Mutating a minibinder against an ASCH domain-containing protein

The target is an ASCH domain-containing protein from Actinomycetes.

Target sequence: MDDRARSPEPHVVDAFWADARVRSGLAGEEIYQGRSSAAALCPPAWAFGDSRRMADELCRLVLDGTKTATAGAWWEFGDEPLPDAGELSIVCDGDGRPRALLRLTRVRRVRFDEVDAEHARAEGEGDRSLESWRRDHQAFFERIDDGEHPFRPDMEVVLQEFEVLARA

Starting binder sequence: MSERYRVYYEDGKLRFRPDLSDDRSRYVEDFRYRGHRYRLEARLDDGYLTVTLTNENRGSYVQYVLPVGIRIDIDVAIRYLRRR

Predicted complex (target, then binder):
Amino acid sequence: MDDRARSPEPHVVDAFWADARVRSGLAGEEIYQGRSSAAALCPPAWAFGDSRRMADELCRLVLDGTKTATAGAWWEFGDEPLPDAGELSIVCDGDGRPRALLRLTRVRRVRFDEVDAEHARAEGEGDRSLESWRRDHQAFFERIDDGEHPFRPDMEVVLQEFEVLARA
Amino acid sequence: MSERYRVYYEDGKLRFRPDLSDDRSRYVEDFRYRGHRYRLEARLDDGYLTVTLTNENRGSYVQYVLPVGIRIDIDVAIRYLRRR
């Protein structure tokens, strides 16, 4: 199995962002606000998962509307503040091609064992059941374990719902 | 305080400080964070300052494409490297 998602070429990311911010209406907000250039910066570009295959598969689910949420372990955030609704990012496929501009719509910190079926369905993976979500995410968190935070059913996770503002 | 390209840990955040007066076109730093190995690469190329953080254990990345001339600290969000 091939390996890593490729990181994008910067000119490709910039071109996607230039088009997406116009189509999504964000370019108008930048002018109206008159704020620092930091508010107008290209959002971070990233890919789902820990392999090229997973990046392609989960990106496809986002593009077809099946996947509208993601989850991360609380320790992945370190001491960073949780992201707020409105945060932008660019999700890429496994070949490093930007595919969608995402905007967070809801952020929650809950216990892993309290994640509900509505969230599992929104993540859009497998058969979209809570049972499959729990099995697959436990395996994932165990695989990305940092050596200091072993998986526990009562560990906190950060649930992030999002919408697609623009597609490539 | 004027610092060159560097990675530092402050207030629980991993941050990158570009020094745009530096002629250096590339900066690489390898470090360990919470059991994983990371590579941060900053590159001035084609009119961009590109900062890419890679988790070398997972092969995941996050990339920031910034305008040349930027002088603000960049909060490098490790949370993008372990998402599903």

Every structure here, and every gain, loss or lack of change in binding, is computed rather than measured.

Do K13R and I78R help or harm the starting binder? Prediction: they help. The binder's Ile78 only grazes the target's Glu80, whereas Arg78 packs against it and forms a salt bridge and a backbone hydrogen bond. Arg13 rests on the target's Pro81 as lysine did. The new charge pair is the likelier source of the gain, though neither mutation is tested alone. Both are kept, and this variant becomes the parent, the best design so far, on which further mutations are made.

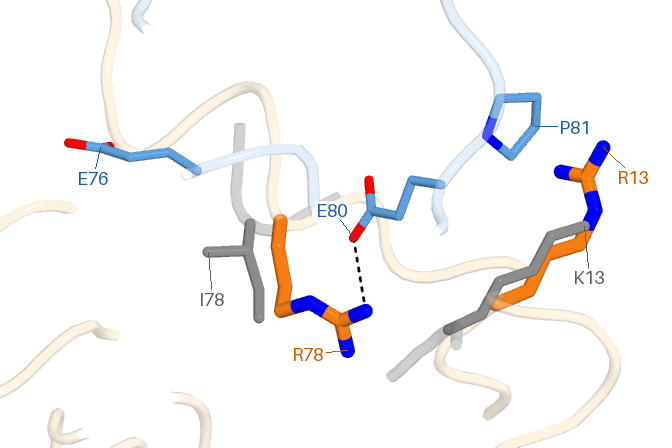
I78R and K13R near the target's Glu76, Glu80 and Pro81, with old side chains gray, new ones orange and target residues blue. These views use one predicted model apiece and draw its polar contacts as dashes; the text goes by what most predictions agree on, which may be fewer bonds.

Do R79K and R82Y reduce affinity for the target? Prediction: no, they leave it about as it is. In the binder's C-terminal loop, Lys79 keeps the salt bridge to the target's Glu87 but loses the one to Glu80. Tyr82 gives up a salt bridge to the target's Glu76, still packs there, and adds contact with Ile144. Extra packing may offset the lost charge pairs. The parent stays.

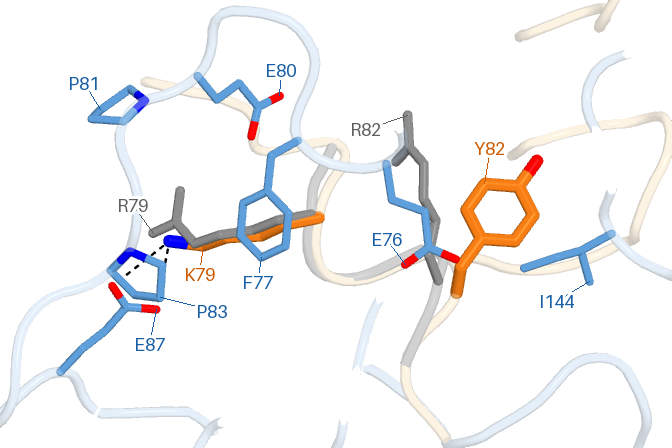
R79K and R82Y with the target's Glu76, Phe77, Glu80, Glu87 and Ile144.

How do N57R and R83L affect binding? Prediction: favourably, binding improves. The binder's Asn57 has no lasting contact, but the longer, positive Arg57 forms a salt bridge with the target's Asp146. Leu83 loses arginine's hydrogen bond to the target's Gln160 while keeping the packing on Trp46 and the backbone hydrogen bond to Gly49. Leucine plausibly suits that aromatic neighbour, but either mutation could supply the gain. This variant is the new parent.

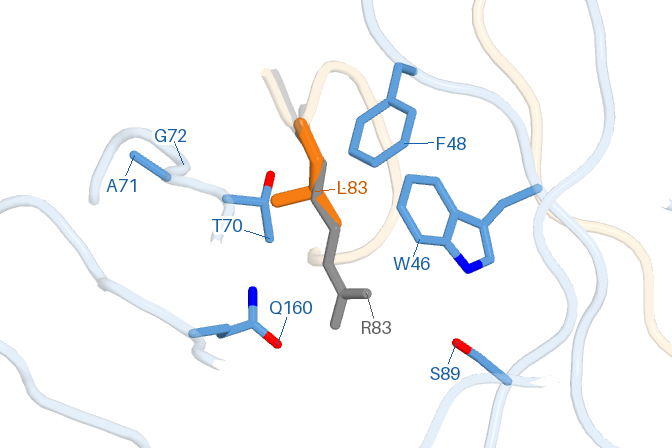
R83L with the target's Trp46, Phe48 and Gln160.

Is binding preserved with Y61S and V76Y? Prediction: no, it is greatly reduced. The binder's Tyr61, on a strand, packs against the target's Arg6, Ser7, Pro8, Trp46 and Ala47. Little Ser61 offers only a hydrogen bond to Ser7. Position 76 merely brushes the target as either valine or tyrosine, so losing the broad ring at 61 is the more evident explanation. Neither mutation is kept.

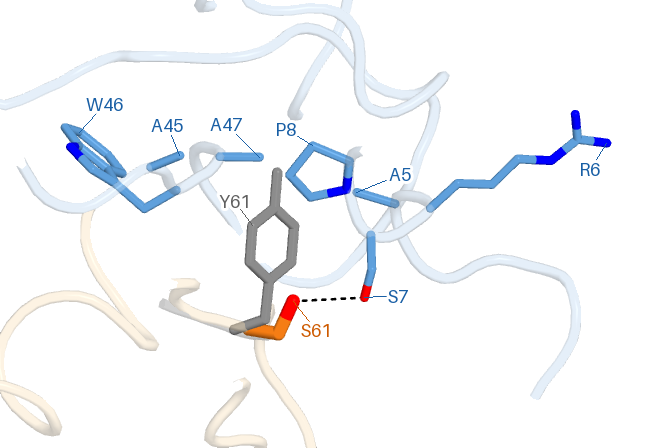
Y61S with the target's Arg6, Ser7, Pro8, Trp46 and Ala47.

Will the variant with Q63L and P67R bind worse? Prediction: yes, far worse. Leu63 still packs on the target's Pro8 and pairs with the Ala45 backbone, but cannot make glutamine's side-chain hydrogen bond to Pro8. Arg67 trades proline's packing on the target's Leu41 for a salt bridge to Asp14, and the binder's Ile70 also leaves Leu41. The charge pair seems a poor exchange for that nonpolar contact. The parent is unchanged.

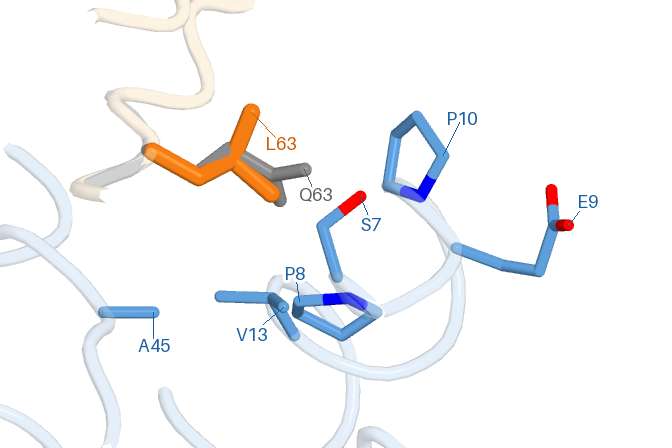
Q63L with the target's Pro8, Pro10, Val13 and Ala45.

Would R58T and Q63L tighten or loosen the grip on the target? Prediction: neither, really. Thr58 packs on the target's Asp50 in place of arginine's hydrogen bond to the Arg143 backbone, and Leu63 again loses the hydrogen bond to Pro8. Since Q63L is tolerated here, P67R becomes the likelier cause of the previous drop. The parent stands.

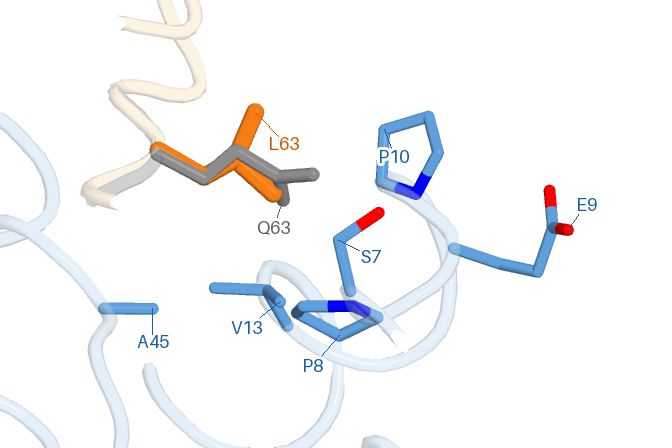
Q63L with the target's Ser7, Pro8 and Ala45.

Do H36R and R82S help or harm binding? Prediction: they make little difference. The binder's His36 touches the target's Asp145 and Glu148, whereas Arg36 lies against Trp75 and forms a salt bridge with Glu76. Ser82 loses arginine's bridge to that same glutamate and its hold on Ile144. Glu76 effectively changes partners, which may explain the even result. Neither mutation goes forward.

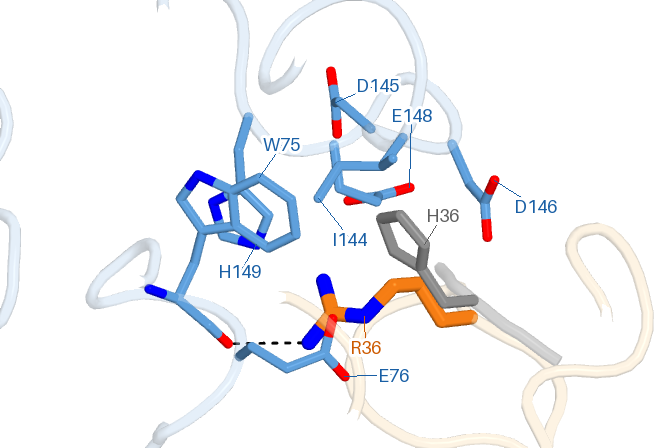
H36R with the target's Trp75, Glu76, Asp145 and Glu148.

Do Y38F and A77I reduce affinity? Prediction: yes, sharply. Lacking tyrosine's hydroxyl, the binder's Phe38 cannot hydrogen-bond to the target's Glu76 and makes no stable contact. Ile77 loses alanine's faint touch on the target's Glu80. Packing on the target's Pro81 and Asp145 also disappears, so the damage may extend beyond the mutated sites. The parent is retained.

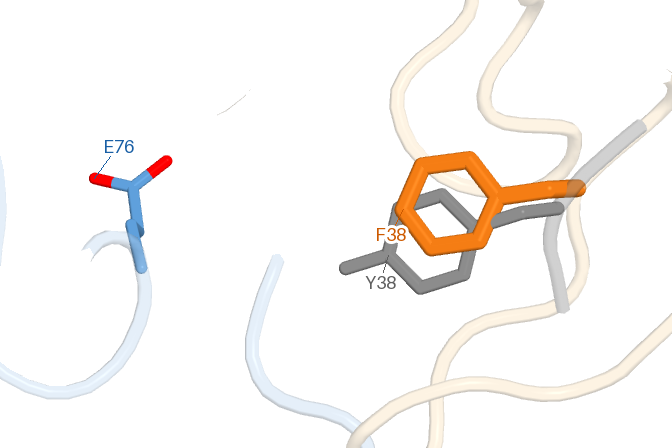
Y38F with the target's Glu76.

What is the effect of R58T and Y61S on binding? Prediction: unfavourable, binding suffers. Thr58 exchanges the hydrogen bond to the target's Arg143 for packing on Ile144, while Ser61 again replaces extensive ring packing with a hydrogen bond to Ser7. R58T was tolerated alongside Q63L, which points to the missing tyrosine. The variant is set aside.

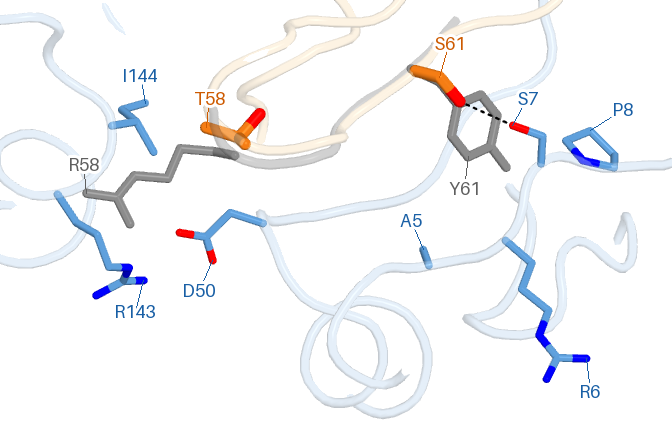
Y61S and R58T with the target's Ser7, Pro8, Asp50, Arg143 and Ile144.

Is binding preserved with V65F and R82S? Prediction: yes, essentially. The binder's Phe65 keeps valine's packing on the target's Pro10 and Val13 and also reaches Pro8, so this nonpolar patch appears to have room for a ring. Ser82 loses the salt bridge to the target's Glu76 and the Ile144 contacts, but hydrogen-bonds to the Ala73 backbone. With no clear gain, the parent stays.

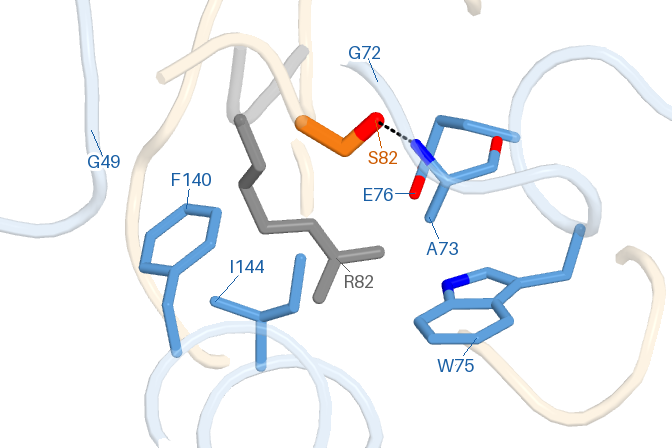
R82S with the target's Ala73, Glu76 and Ile144.

Will the variant with Y80S and R84P bind worse? Prediction: yes, much worse. The binder's Tyr80 packs on the target's Pro44, Trp46 and Ser89, while Ser80 hardly reaches the surface. The terminal Arg84 lies against the target's Met54, His137 and Phe140, forms a salt bridge with Glu125, and hydrogen-bonds through its backbone to Lys67, Thr70 and Ala71. Proline, short and without a backbone NH, keeps none of this, and the binder shifts on the target. Either loss could be decisive, and both mutations are dropped.

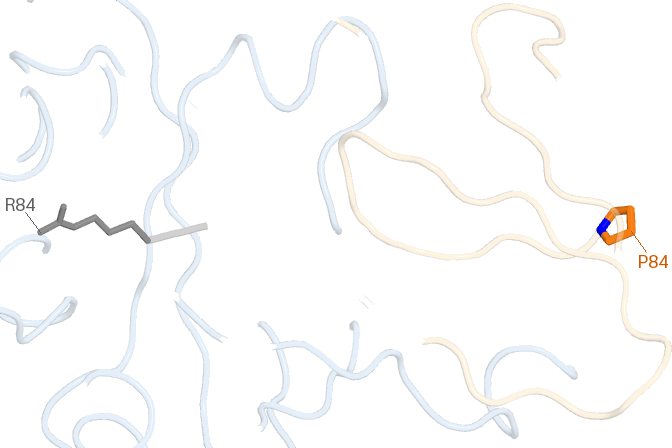
R84P with the old binder laid onto the new pose and no target residue near enough to draw.

Would Y61D and R78D tighten or loosen the grip? Prediction: loosen it greatly. Asp61 gains a salt bridge to the target's Arg4 and a hydrogen bond to Ser7, but gives up the ring's packing. Asp78 loses the bridge to the target's Glu80 and puts a negative charge near Glu76, where repulsion is likely. The binder settles differently, and the parent is kept.

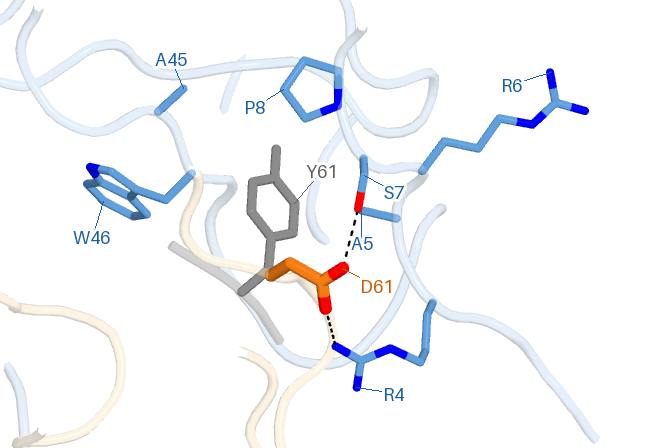
Y61D with the target's Arg4, Ser7, Pro8 and Trp46.

Do I70Y and Y80L help or harm binding? Prediction: they harm it badly. The binder's Tyr70 packs on the target's Leu41 as isoleucine did, but Leu80 loses tyrosine's contacts with Pro44, Trp46 and Ser89. Being hydrophobic may not be enough at 80, where a broad ring seems to fit better. Neither mutation is adopted.

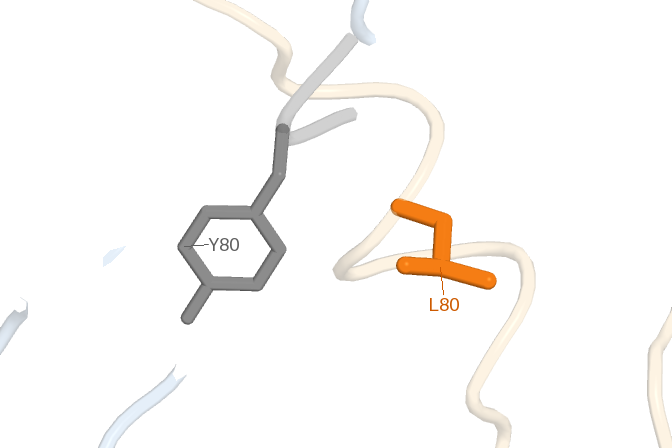
Y80L with the old binder laid onto the new pose and no target residue within drawing range.

Do G35Q and R57Y reduce affinity? Prediction: no, it is about the same. The binder's Gln35 packs on the target's Glu148, which glycine only skims. Tyr57 gives up the salt bridge to the target's Asp146 but lies along Ile144, Asp145 and Asp146. Wider packing may stand in for charge here. The parent remains.

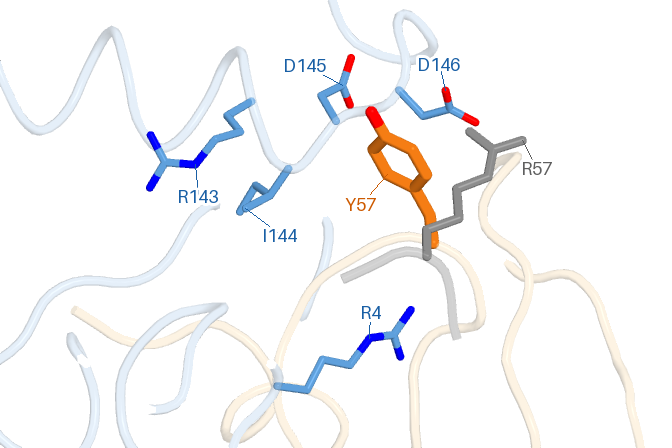
R57Y with the target's Arg4, Ile144, Asp145 and Asp146.

How do Y61S and P67R affect binding? Prediction: very unfavourably. Ser61 only brushes the target surface that tyrosine covered. Arg67 forms a salt bridge with the target's Asp14 and this time keeps contact with Leu41, yet the binder's Ile70 again leaves Leu41 and the whole binder shifts. Proline's rigidity may help shape this loop, though Y61S could account for much of the loss. The variant is discarded.

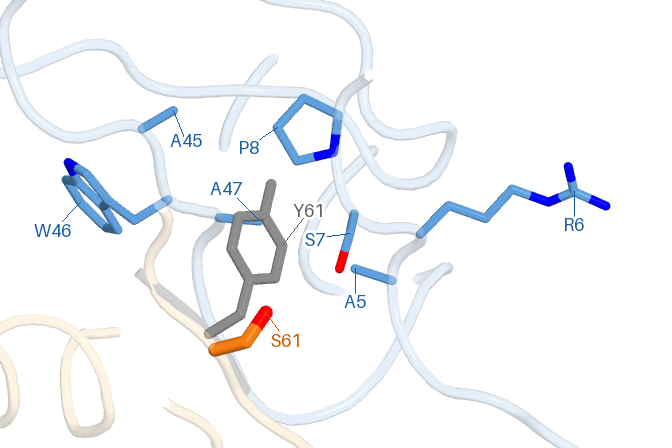
Y61S with the target's Ser7, Ala45, Trp46 and Ala47.

Is binding preserved with Y61I and Q63R? Prediction: no, it is far weaker, and the complex cannot be modelled with confidence. In the parent, the binder's Tyr61 and Gln63 sit on one face of a strand, both against the target's Pro8. A branched side chain and a long charged one may fit poorly there, but no reliable contacts are available to show it. The parent stands.

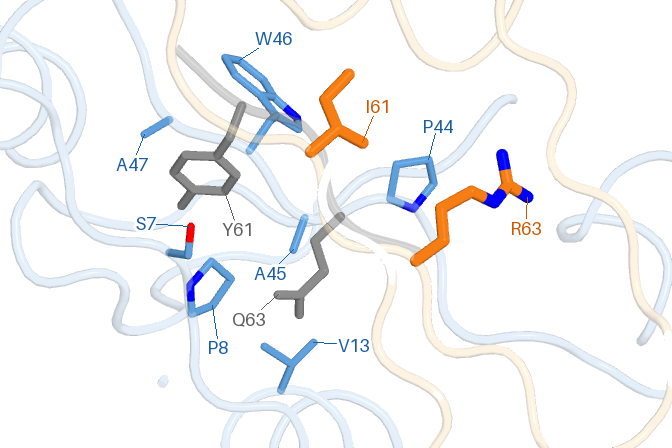
Y61I and Q63R with the target's Pro8, Ala45 and Trp46.

Will the variant with Y48F and R57K bind worse? Prediction: no, about equally well. The binder's Phe48 keeps the packing on the target's Pro10, His11 and Asp14 without tyrosine's hydrogen bond to Asp14, suggesting that the hydroxyl is dispensable. Lys57 preserves the salt bridge to the target's Asp146. The hydrogen bond from the binder's Tyr38 to the target's Glu76 also goes, with no evident cost. The parent is unchanged.

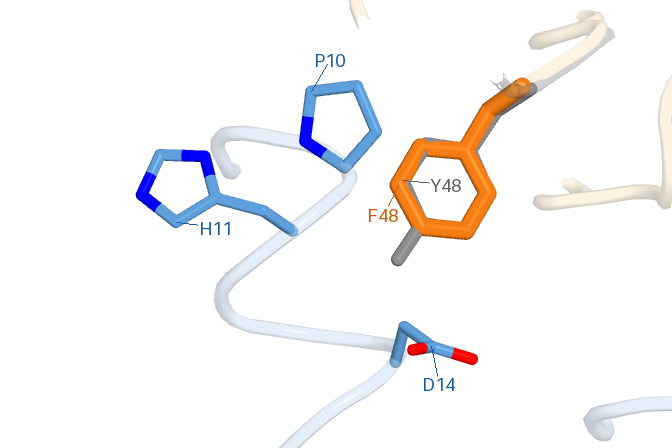
Y48F with the target's Pro10, His11 and Asp14.

Would Y38H and I70L tighten or loosen the grip? Prediction: loosen it a great deal. The binder's His38 makes no lasting contact in place of tyrosine's hydrogen bond to the target's Glu76, while Leu70 still packs on Leu41. The previous variant lost that bond harmlessly, so these local contacts do not explain the size of the drop. Neither mutation is kept.

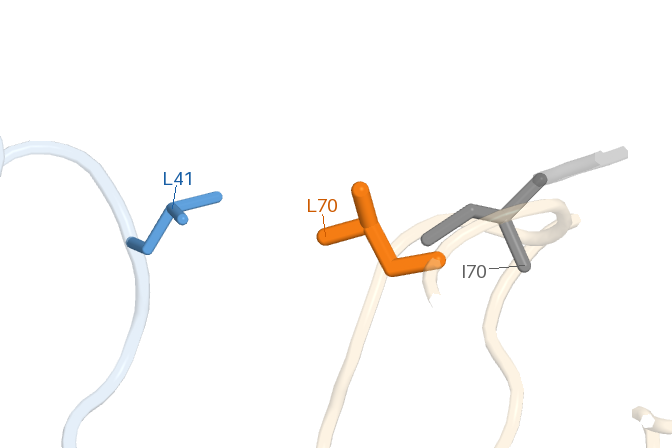
I70L with the target's Leu41, the old binder laid onto the new pose.

The best design overall carries K13R, N57R, I78R and R83L, and is predicted to bind better than the start, with a confidently modelled interface.

Final binder sequence: MSERYRVYYEDGRLRFRPDLSDDRSRYVEDFRYRGHRYRLEARLDDGYLTVTLTNERRGSYVQYVLPVGIRIDIDVARRYLRLR

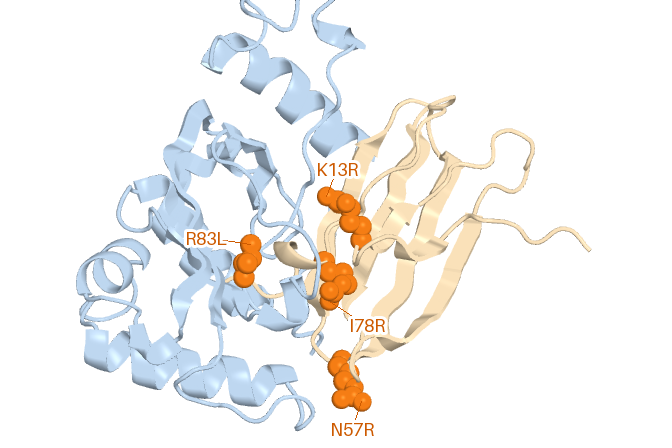
The final complex, with the target pale blue, the binder pale orange and side chains that differ from the start as orange spheres.

The predictions favour a binder with tyrosine at 61 and 80, flanking the target's Trp46, and with Pro67 and Ile70 against the target's Leu41. They also favour keeping the binder's Tyr38 and its extensively engaged Arg84. Because mutations come in pairs, each preference is an inference, best supported at 61, where every variant with a replacement fares worse.

On the target's acidic surface, the predictions favour arginine at binder position 78, facing Glu80, and a long positive side chain or a tyrosine at 57, facing Asp146. Leucine suits 83, the ring at 48 can do without its hydroxyl, and 65 accepts valine or phenylalanine. Positions 36, 58, 79 and 82 tolerate the changes tried. What the predictions disfavour is shrinking the large anchoring side chains, putting a negative charge at 78, or giving up Tyr61 or Pro67 for a new salt bridge.